The target is a predicted nuclease of the RNase H fold, HicB family, from Lachnospiraceae, and the sequence used may be one domain of it.

Target sequence: MSNKIAYPVVLTPDECGYLVYVPAFNIDTSGENMADAMEMARDAIGIIGIEYQDQGIELPSVDSGKIVTEKDDIVTYVDIDFDTYRLKCDNKKVRKNVTIPYYLNVKAEKLGLNFSRILEEALLAKVGY

Starting binder sequence, a 63-residue minibinder: DFESFLRYLERNGYLPPSSAEFYLRALRRGEISEKDKAKARRVLERAKKRPGPKKRLFIFFRR

Folding the sequences together gives this model.
């Protein structure tokens, strides 16, 4: 069995998805639908939890005490294995084949841009980091 | 305005500087929808209602 920890997550229905609150970490995020919201919560927990571990800070208890909810809030749990998540973030690179317009490639190469770094920065911003 | 909002998030530790700069560039290119701006503001509004230490906000936009 993996070393998974489950943290409570509060989902609040919103205009185009859910607002997401993770009481154990005092994290706020959002998702386009319930599955996306749970994935966003898991990723946020993983990033902050890894930062805590790297700083020698203890991970929060899974017992968050009284969880304040509003009408229509859904309380669920998101599991995470921080050892596995760390491998995903730190040590594993993924190759992707992409197609870009020729003229953009020419201009980008003239500027000496690092395509992988730019893509990573754009992805981080898109996922809310 | 939304630029001031992003600067506020950066100053208060809700958003790392690299992410703030990326979002500011996207804002200047008109790439952030009003729907995404409103969602980001609602996320912050919810976070501020809760007492406690500084929070980290994870914001994203989609086209």
């Amino acid at each position: 069995m993996s070393n998974k920890i489950a943290y409570p997550v509060v989902l609040t229905p919103d205009e185009c998805g859910y607002l997401v609150y993770v009481p154990a970490f005092n994290i706020d995020t959002s998702g386009e639908n319930m599955a996306d919201a749970m994935e966003m919560a898991r990723d946020a927990i993983g990033i902050i939890g890894i930062e805590y571990q790297d700083q020698g800070i203890e991970l929060p208890s899974v017992d968050s005490g009284k969880i304040v909810t509003e009408k229509d809030d859904i309380v669920t749990y998101v599991d995470i294995d921080f050892d596995t998540y760390r491998l995903k973030c730190d040590n594993k690179k993924v190759r992707k084949n992409v197609t870009i317009p020729y003229y953009l490639n020419v201009k980008a190469e003239k500027l000496g841009l690092n395509f992988s770094r730019i893509l990573e920065e754009a992805l981080l911003a898109k996922v809310g980091y | 305005d939304f630029e001031s909002f992003l600067r506020y998030l950066e100053r208060n530790g809700y958003l790392p500087p690299s992410s703030a700069e990326f979002y500011l560039r996207a804002l200047r290119r008109g790439e952030i929808s009003e729907k995404d701006k409103a969602k980001a503001r609602r996320v912050l509004e919810r976070a501020k209602k809760r007492p406690g230490p500084k929070k980290r906000l994870f914001i994203f936009f989609r086209r």

Every structure here is computed rather than measured, and so is every change in binding, which reflects how a structure prediction model scores the interface of each variant.

The first mutant carries R62L, a substitution in the loop near the binder's C-terminus. The R62L change is predicted to be neutral for binding. In the starting design, which is the first running best, the binder's Arg62 has no lasting contact with the target, and Leu62 finds none either. Swapping a charged side chain for a greasy one probably matters little where neither meets a partner. The starting design remains the running best.

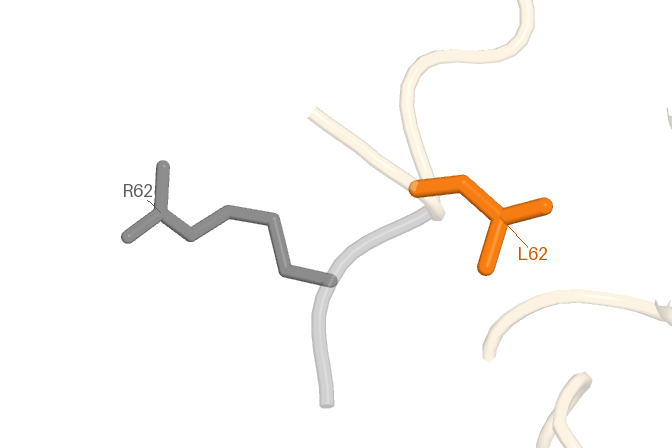
Close-up of R62L, with the old side chain in gray and the new one in orange; no target residue, which would be blue, is close enough to be drawn. Here and below, any dashes link polar atoms that lie close in one sampled model; the discussion ignores those that don't recur across predictions.

The next mutant is K39R, on the binder's third helix. Following K39R, the modelled binder–target complex shows unchanged binding. Lys39 rests against the target's Ser30. Arg39 keeps that contact, adds one with Cys16, and its side chain hydrogen-bonds to the backbone of Cys16. Both residues are positively charged, so the exchange is conservative, and the extra hydrogen bond apparently adds little. The running best is unchanged.

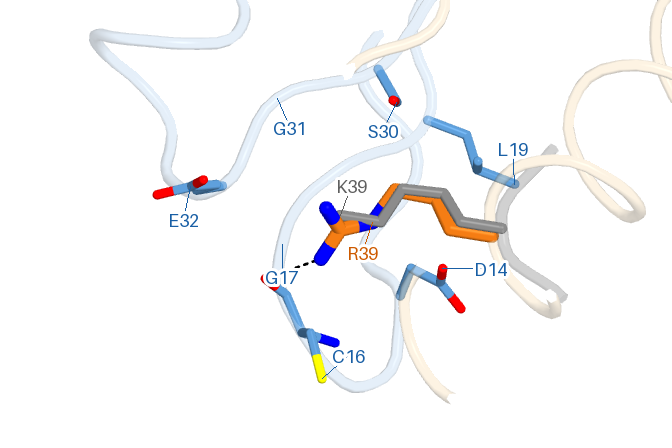
Close-up of K39R, with the target's Cys16 and Ser30 among the residues drawn.

Two substitutions come together in F22Y/F58Q, one on helix 2 and one in the binder's strand. Variant F22Y/F58Q, scored against the target: no predicted change in affinity. Residue 22 touches nothing on the target before or after. Phe58 packs on the target's Ile27, Ala44, Ile47 and Ile48, while its backbone hydrogen-bonds to Asp28 and Thr29. Gln58 keeps the backbone bonds but packs only on Ala44. The retained backbone bonds may offset the lost greasy contact, though the paired edits leave this unsettled. Neither is carried forward.

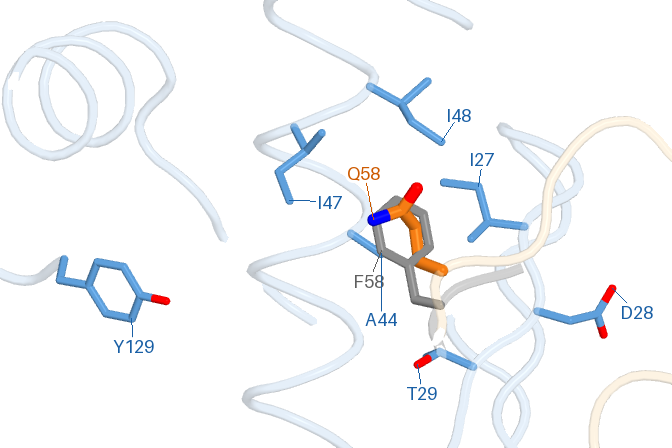
Close-up of F58Q, with the target's Ile27, Asp28, Thr29, Ala44, Ile47 and Ile48 among the residues drawn.

F58A tests the same strand position alone, cutting the aromatic ring back to a methyl group. The F58A variant's predicted affinity probably stays level with the running best. Ala58 keeps both backbone hydrogen bonds and a contact with the target's Ala44, but loses the isoleucines. Elsewhere, the backbone of the binder's Lys54 gains a hydrogen bond to Asn26. The bulk of Phe58 therefore seems to contribute little in the model. The running best still has Phe58.

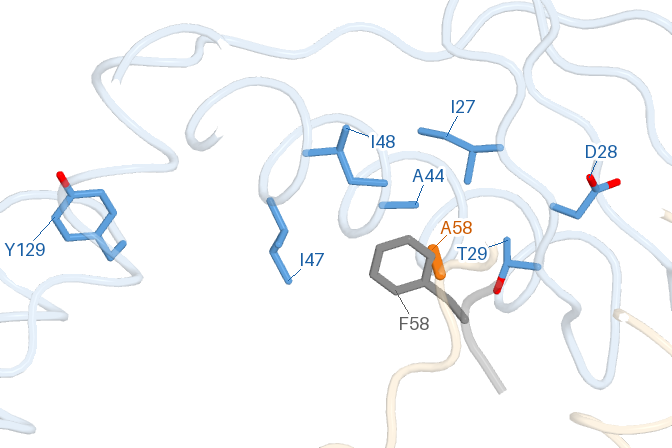
Close-up of F58A, with the target's Ile27, Asp28, Thr29, Ala44, Ile47 and Ile48 among the residues drawn.

A38E places a negative charge on helix 3, where the binder has a small alanine. The short version for A38E: likely no change in predicted binding. Neither Ala38 nor Glu38 has a lasting contact with the target. The modelled pose shifts, but the contacts give no reason to tie that shift to any gain or loss. Ala38 stays.

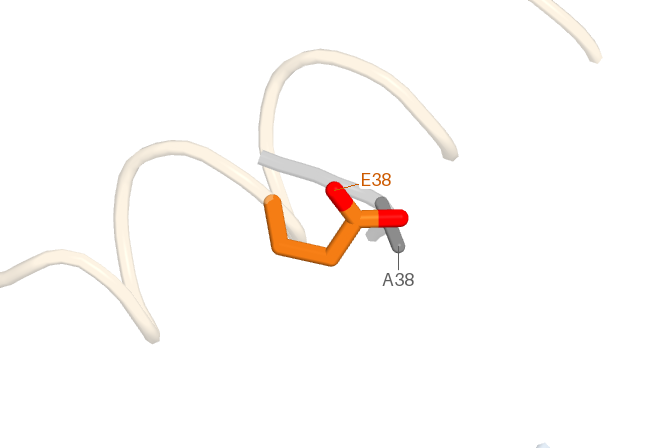
Close-up of A38E, with no target residue near enough to be drawn.

F58S returns to the strand with a small polar side chain. Once F58S is made, the binder is expected to grip the target about as tightly as the running best does. Ser58 keeps the backbone hydrogen bonds to the target's Asp28 and Thr29 but loses all the side-chain packing of Phe58. The binder's Phe60 also lets go of Met40. As with glutamine and alanine, the surviving backbone bonds may be what keeps this variant level. Phe58 remains in the running best.

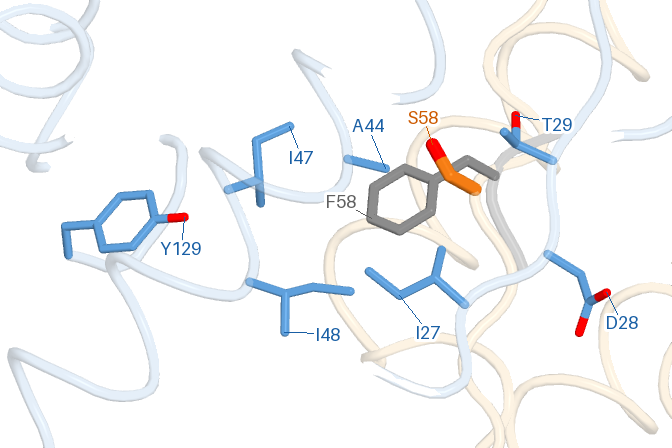
Close-up of F58S, with the target's Ile27, Asp28, Thr29, Ala44, Ile47 and Ile48 among the residues drawn.

F22L/R62M pairs a helix 2 substitution with one in the C-terminal loop. The F22L/R62M change is predicted to be neutral for binding. Neither position has a lasting target contact before or after. The pose shifts, and the binder's Arg63 forms a salt bridge with the target's Asp36, yet the prediction does not improve. The contacts do not show why. Both substitutions are dropped.

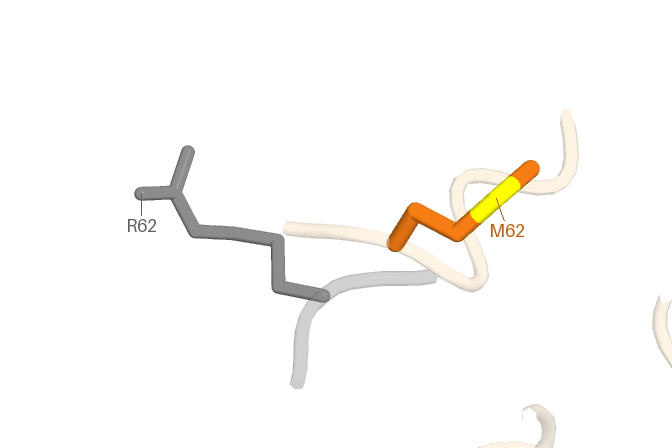
Close-up of R62M, with the old binder laid onto the new pose and no target residue near enough to be drawn.

F61E replaces an aromatic residue in the C-terminal loop with an acidic one. Following F61E, the modelled binder–target complex shows unchanged binding. Phe61 has no lasting contact, and Glu61 only grazes the target's Met40 and Ile47. The pose shifts: the backbone of Lys54 gains a hydrogen bond to Asn26, while Phe60 loses its packing on Met40. A charged side chain has little to offer these two greasy neighbors. The running best keeps Phe61.

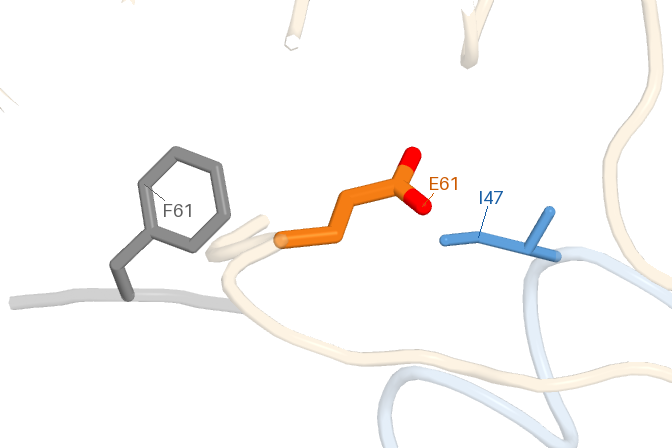
Close-up of F61E, with the old binder laid onto the new pose and the target's Ile47 drawn.

F58H/F61P changes the strand and the C-terminal loop together. Variant F58H/F61P, scored against the target: a predicted gain in affinity. His58 keeps the backbone hydrogen bonds to the target's Asp28 and Thr29, packs on Met40, Asp43 and Ala44, and hydrogen-bonds to Asp43. Pro61 packs on Met40, a contact Phe60 gives up. As the pose shifts, the backbones of Lys54 and Arg62 gain hydrogen bonds to Asn26 and Asp43, and Arg62 packs on Ile47. Histidine's polar ring plausibly suits acidic Asp43, a partner that glutamine, alanine and serine did not reach, but the pair cannot be credited separately. Both substitutions are carried forward, and this mutant becomes the running best.

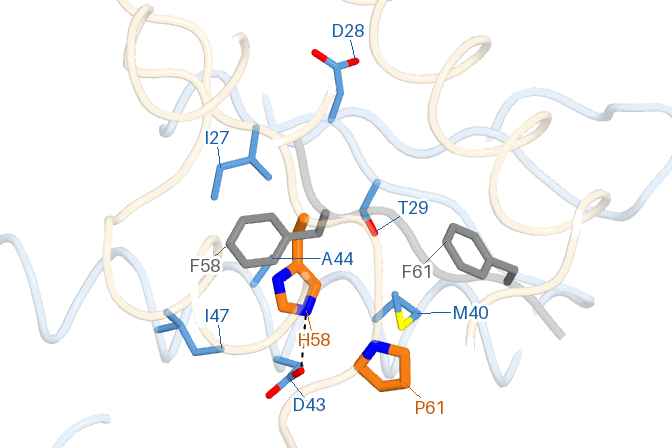
Close-up of F58H/F61P, with the target's Asp28, Thr29, Met40, Asp43, Ala44 and Ile47 among the residues drawn.

R56I removes a positive charge from the binder's strand. The R56I variant's predicted affinity probably sinks below the running best. Arg56 pairs through its backbone with the target's Asn26 and Asp28 and forms a salt bridge with Glu51. Ile56 only brushes Asp28. The pose shifts, Lys55 takes up backbone pairing with Asn26 and Asp28, and His58 loses its backbone bond to Asp28. Isoleucine cannot replace the lost charge, though the disturbed strand may matter too. Arg56 is retained.

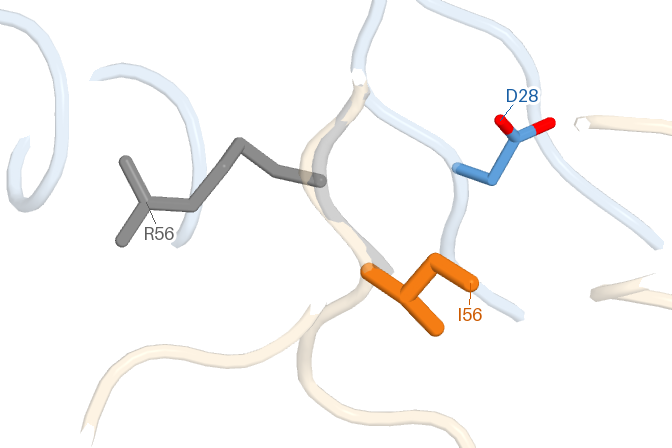
Close-up of R56I, with the old binder laid onto the new pose and the target's Asp28 drawn.

R42M swaps a charged residue on helix 3 for a long, uncharged one. The short version for R42M: likely worse predicted binding. Arg42 forms a salt bridge with the target's Asp14, whereas Met42 makes only slight contact with it. Methionine has length but no charge to offer an acidic partner, which probably accounts for the loss. Arg42 stays.

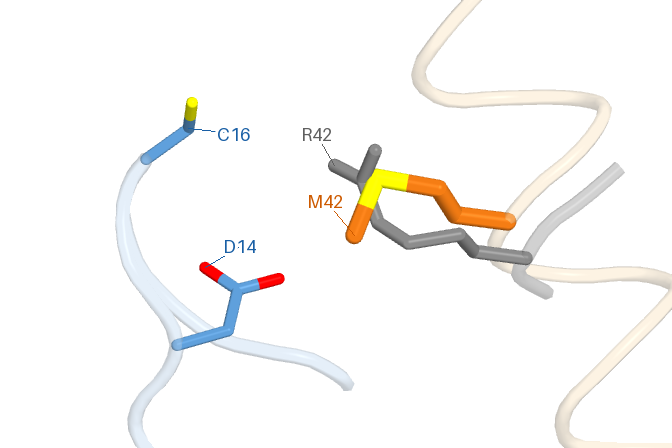
Close-up of R42M, with the target's Asp14 and Cys16 drawn.

L57I is a subtle substitution in the strand, moving a branch of the side chain closer to the backbone. Once L57I is made, the binder is expected to grip the target more tightly than the running best does. Both Leu57 and Ile57 touch the target's Asp28 only lightly. Elsewhere, Arg50 gains packing on Asp28 and Arg63 loses its contact with Asp43. These small changes do not fully explain the result; isoleucine's general preference for strands may help. Ile57 joins His58 and Pro61 in the new running best.

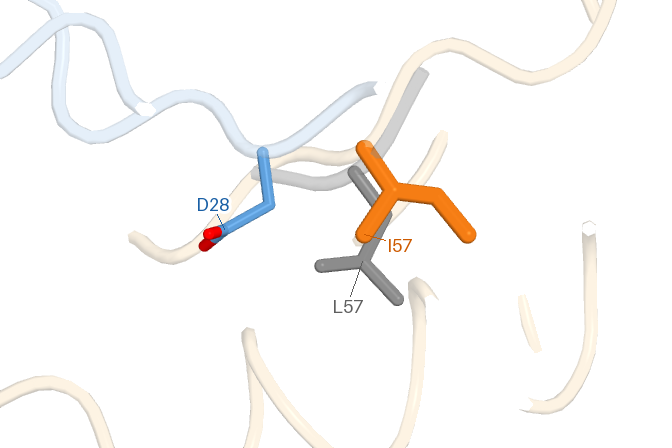
Close-up of L57I, with the target's Asp28 drawn.

R56I is now tried again, this time beside Ile57. The R56I change is predicted to hurt binding. Here Ile56 keeps the backbone pairing with the target's Asn26 and Asp28 and the packing on Ile27 and Ile48. What it lacks is the salt bridge to Glu51, and Arg50 also loses its packing on Asp28. With the strand pairing intact, the missing charge is the likelier cause. Arg56 stays.

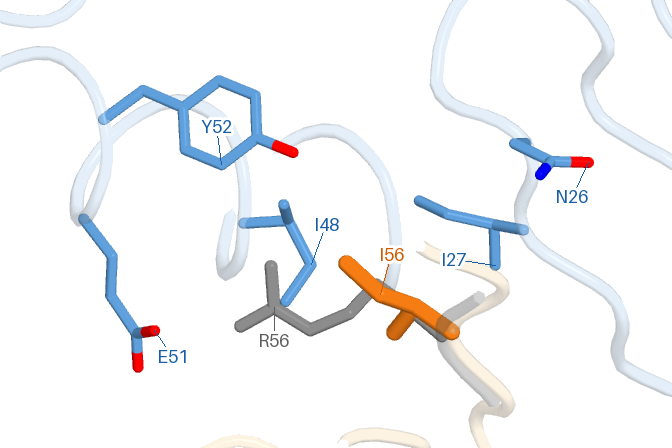
Close-up of R56I beside Ile57, with the target's Asn26, Ile27, Ile48 and Glu51 among the residues drawn.

R50E/R63I reverses a charge in the loop before the strand and places a greasy residue at the C-terminus. Following R50E/R63I, the modelled binder–target complex shows impaired binding. Arg50 packs on the target's Tyr21 and Asp28 and forms a salt bridge with Asp28; Glu50 holds none of this. Ile63, by contrast, gains packing on Tyr85, Lys88, Cys89 and Tyr129. Repulsion between Glu50 and Asp28 is a plausible reason, but the pair does not isolate it. Both arginines remain.

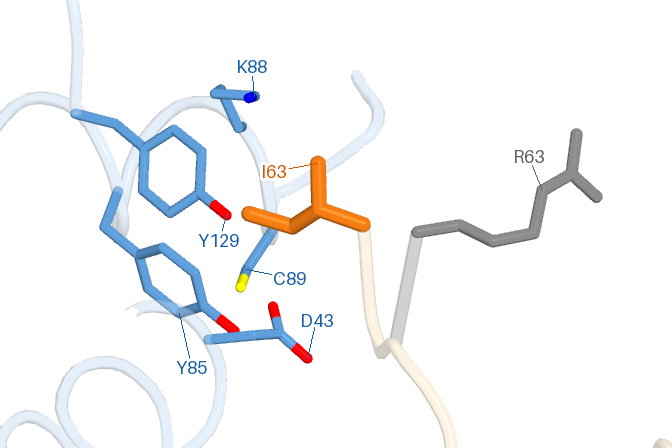
Close-up of R63I, with the target's Tyr85, Lys88, Cys89 and Tyr129 among the residues drawn.

G52E puts a large acidic side chain in that same loop, where the binder has glycine. Variant G52E, scored against the target: a predicted loss in affinity. Gly52 has no lasting contact, and Glu52 only skims the target's Tyr21 and Asn26. Glutamate adds bulk and negative charge without a firm partner, which may be the cost. Gly52 stays.

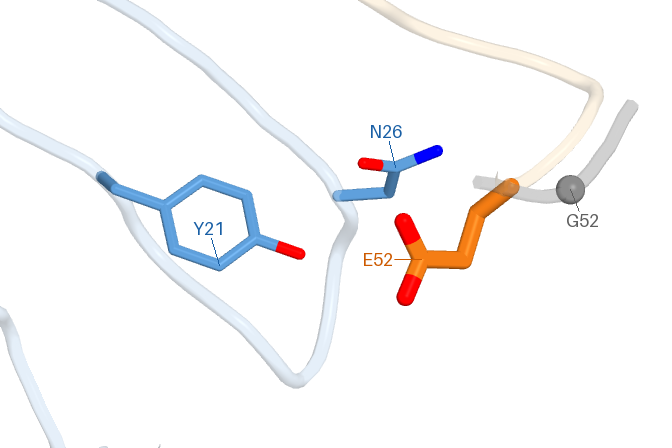
Close-up of G52E, with the target's Tyr21 and Asn26 drawn.

R50N takes the charge from position 50 without reversing it. The R50N variant's predicted affinity probably sinks below the running best. Asn50 loses the salt bridge to the target's Asp28 and makes only light contact with Tyr21 and Asn26. Lys55 steps in with its own salt bridge to Asp28 and contacts with Asn26, but this does not rescue the prediction. The shorter, neutral side chain probably cannot do arginine's work here. Arg50 is kept.

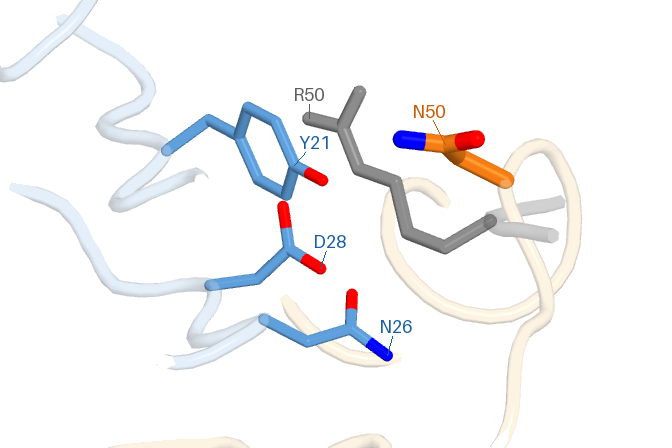
Close-up of R50N, with the target's Tyr21, Asn26 and Asp28 drawn.

R62F places an aromatic ring in the C-terminal loop. The short version for R62F: likely no change in predicted binding. Both Arg62 and Phe62 hydrogen-bond through the backbone to the target's Asp43 and pack on Ile47. Since the contacts survive the exchange, the level prediction is unsurprising. The running best keeps Arg62.

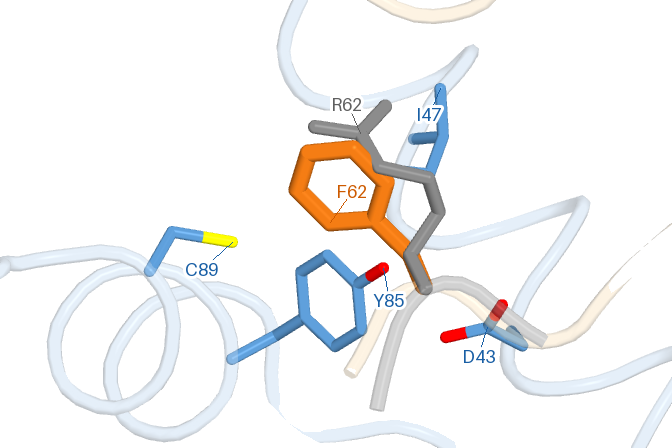
Close-up of R62F, with the target's Asp43 and Ile47 among the residues drawn.

F60L trades an aromatic residue in the same loop for a smaller greasy one. Once F60L is made, the binder is expected to grip the target more tightly than the running best does. Phe60 and Leu60 both touch the target's Met40 and Asp43 only lightly. Farther away, Arg42 gains packing on Leu19 while Lys39 loses Ser30. The contacts leave the gain largely unexplained. Leu60 is carried forward with Ile57, His58 and Pro61.

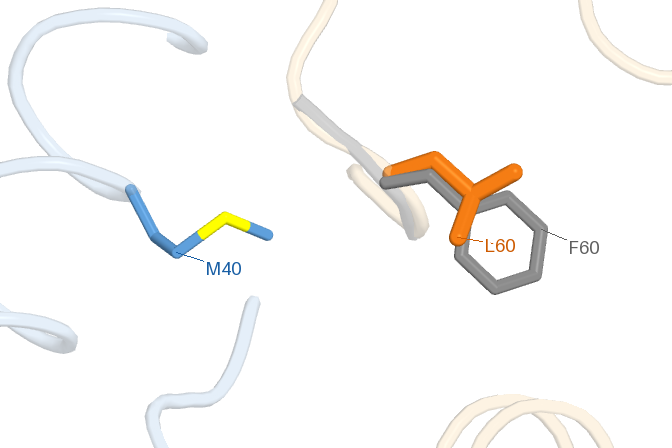
Close-up of F60L, with the target's Met40 drawn.

G52E/I57V combines the glutamate seen earlier with a slightly smaller branched residue in the strand. The G52E/I57V change is predicted to be neutral for binding. Glu52 brushes the target's Asn26, and Val57, like Ile57, only lightly touches Asp28. Arg50 loses its packing on Asp28, and the backbone of Pro51 loses its hydrogen bond to Asn26. Why these losses carry no predicted cost is unclear. Neither substitution is kept.

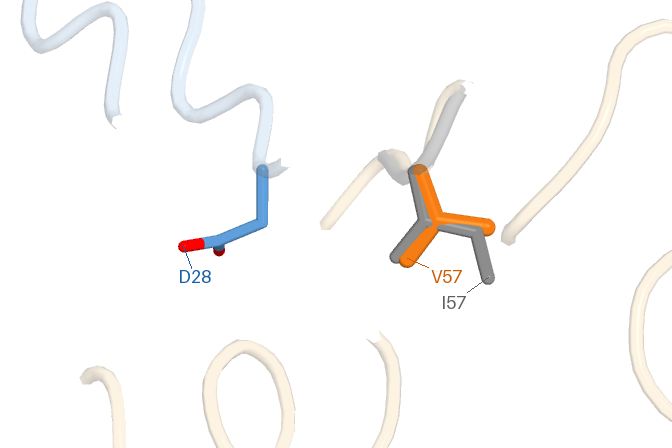
Close-up of I57V, with the target's Asp28 drawn.

The overall best is therefore the starting design with L57I, F58H, F60L and F61P, and it is predicted to bind far better than the start.

Final binder sequence: DFESFLRYLERNGYLPPSSAEFYLRALRRGEISEKDKAKARRVLERAKKRPGPKKRIHILPRR

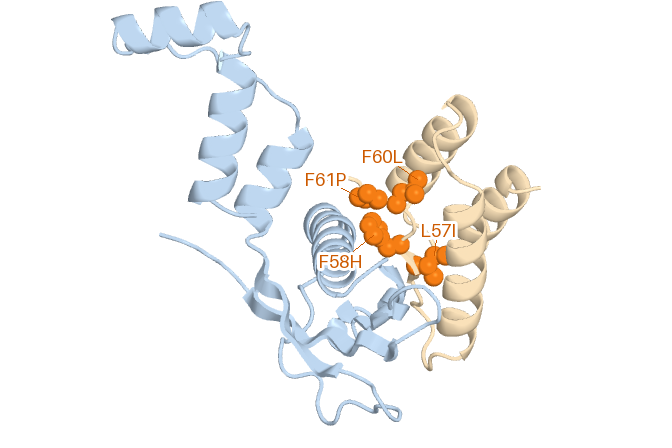
The whole final complex, with the target in pale blue, the binder in pale orange, and the side chains that differ from the start as orange spheres.

What this target wants, as far as the predictions show, is positive charge set against its acidic residues. They favor arginine at binder position 42, facing the target's Asp14, and at position 50, facing Asp28; an uncharged replacement is predicted to cost binding at either. Arginine is also favored at 56, where isoleucine fails twice, although the final model no longer shows the salt bridge to Glu51. Arg46 contacts Thr12, Leu19 and Glu70 in the final model, but it was never varied.

The strand needs its backbone pairing with Asn26 and Asp28. At position 58, a large greasy side chain appears dispensable, and histidine, able to reach Asp43, is favored, though its gain came together with proline at 61. Isoleucine is favored over leucine at 57, and leucine over phenylalanine at 60, for reasons the contacts leave mostly open. Position 62 tolerates greasy or charged side chains, since its useful hydrogen bond comes from the backbone.

The predictions advise against removing the arginines at 42, 50 or 56. Acidic residues in the loop facing Asp28 also look risky: glutamate at 50 did poorly, though alongside another change, and glutamate at 52 did poorly alone but not when paired with valine at 57 in the later background.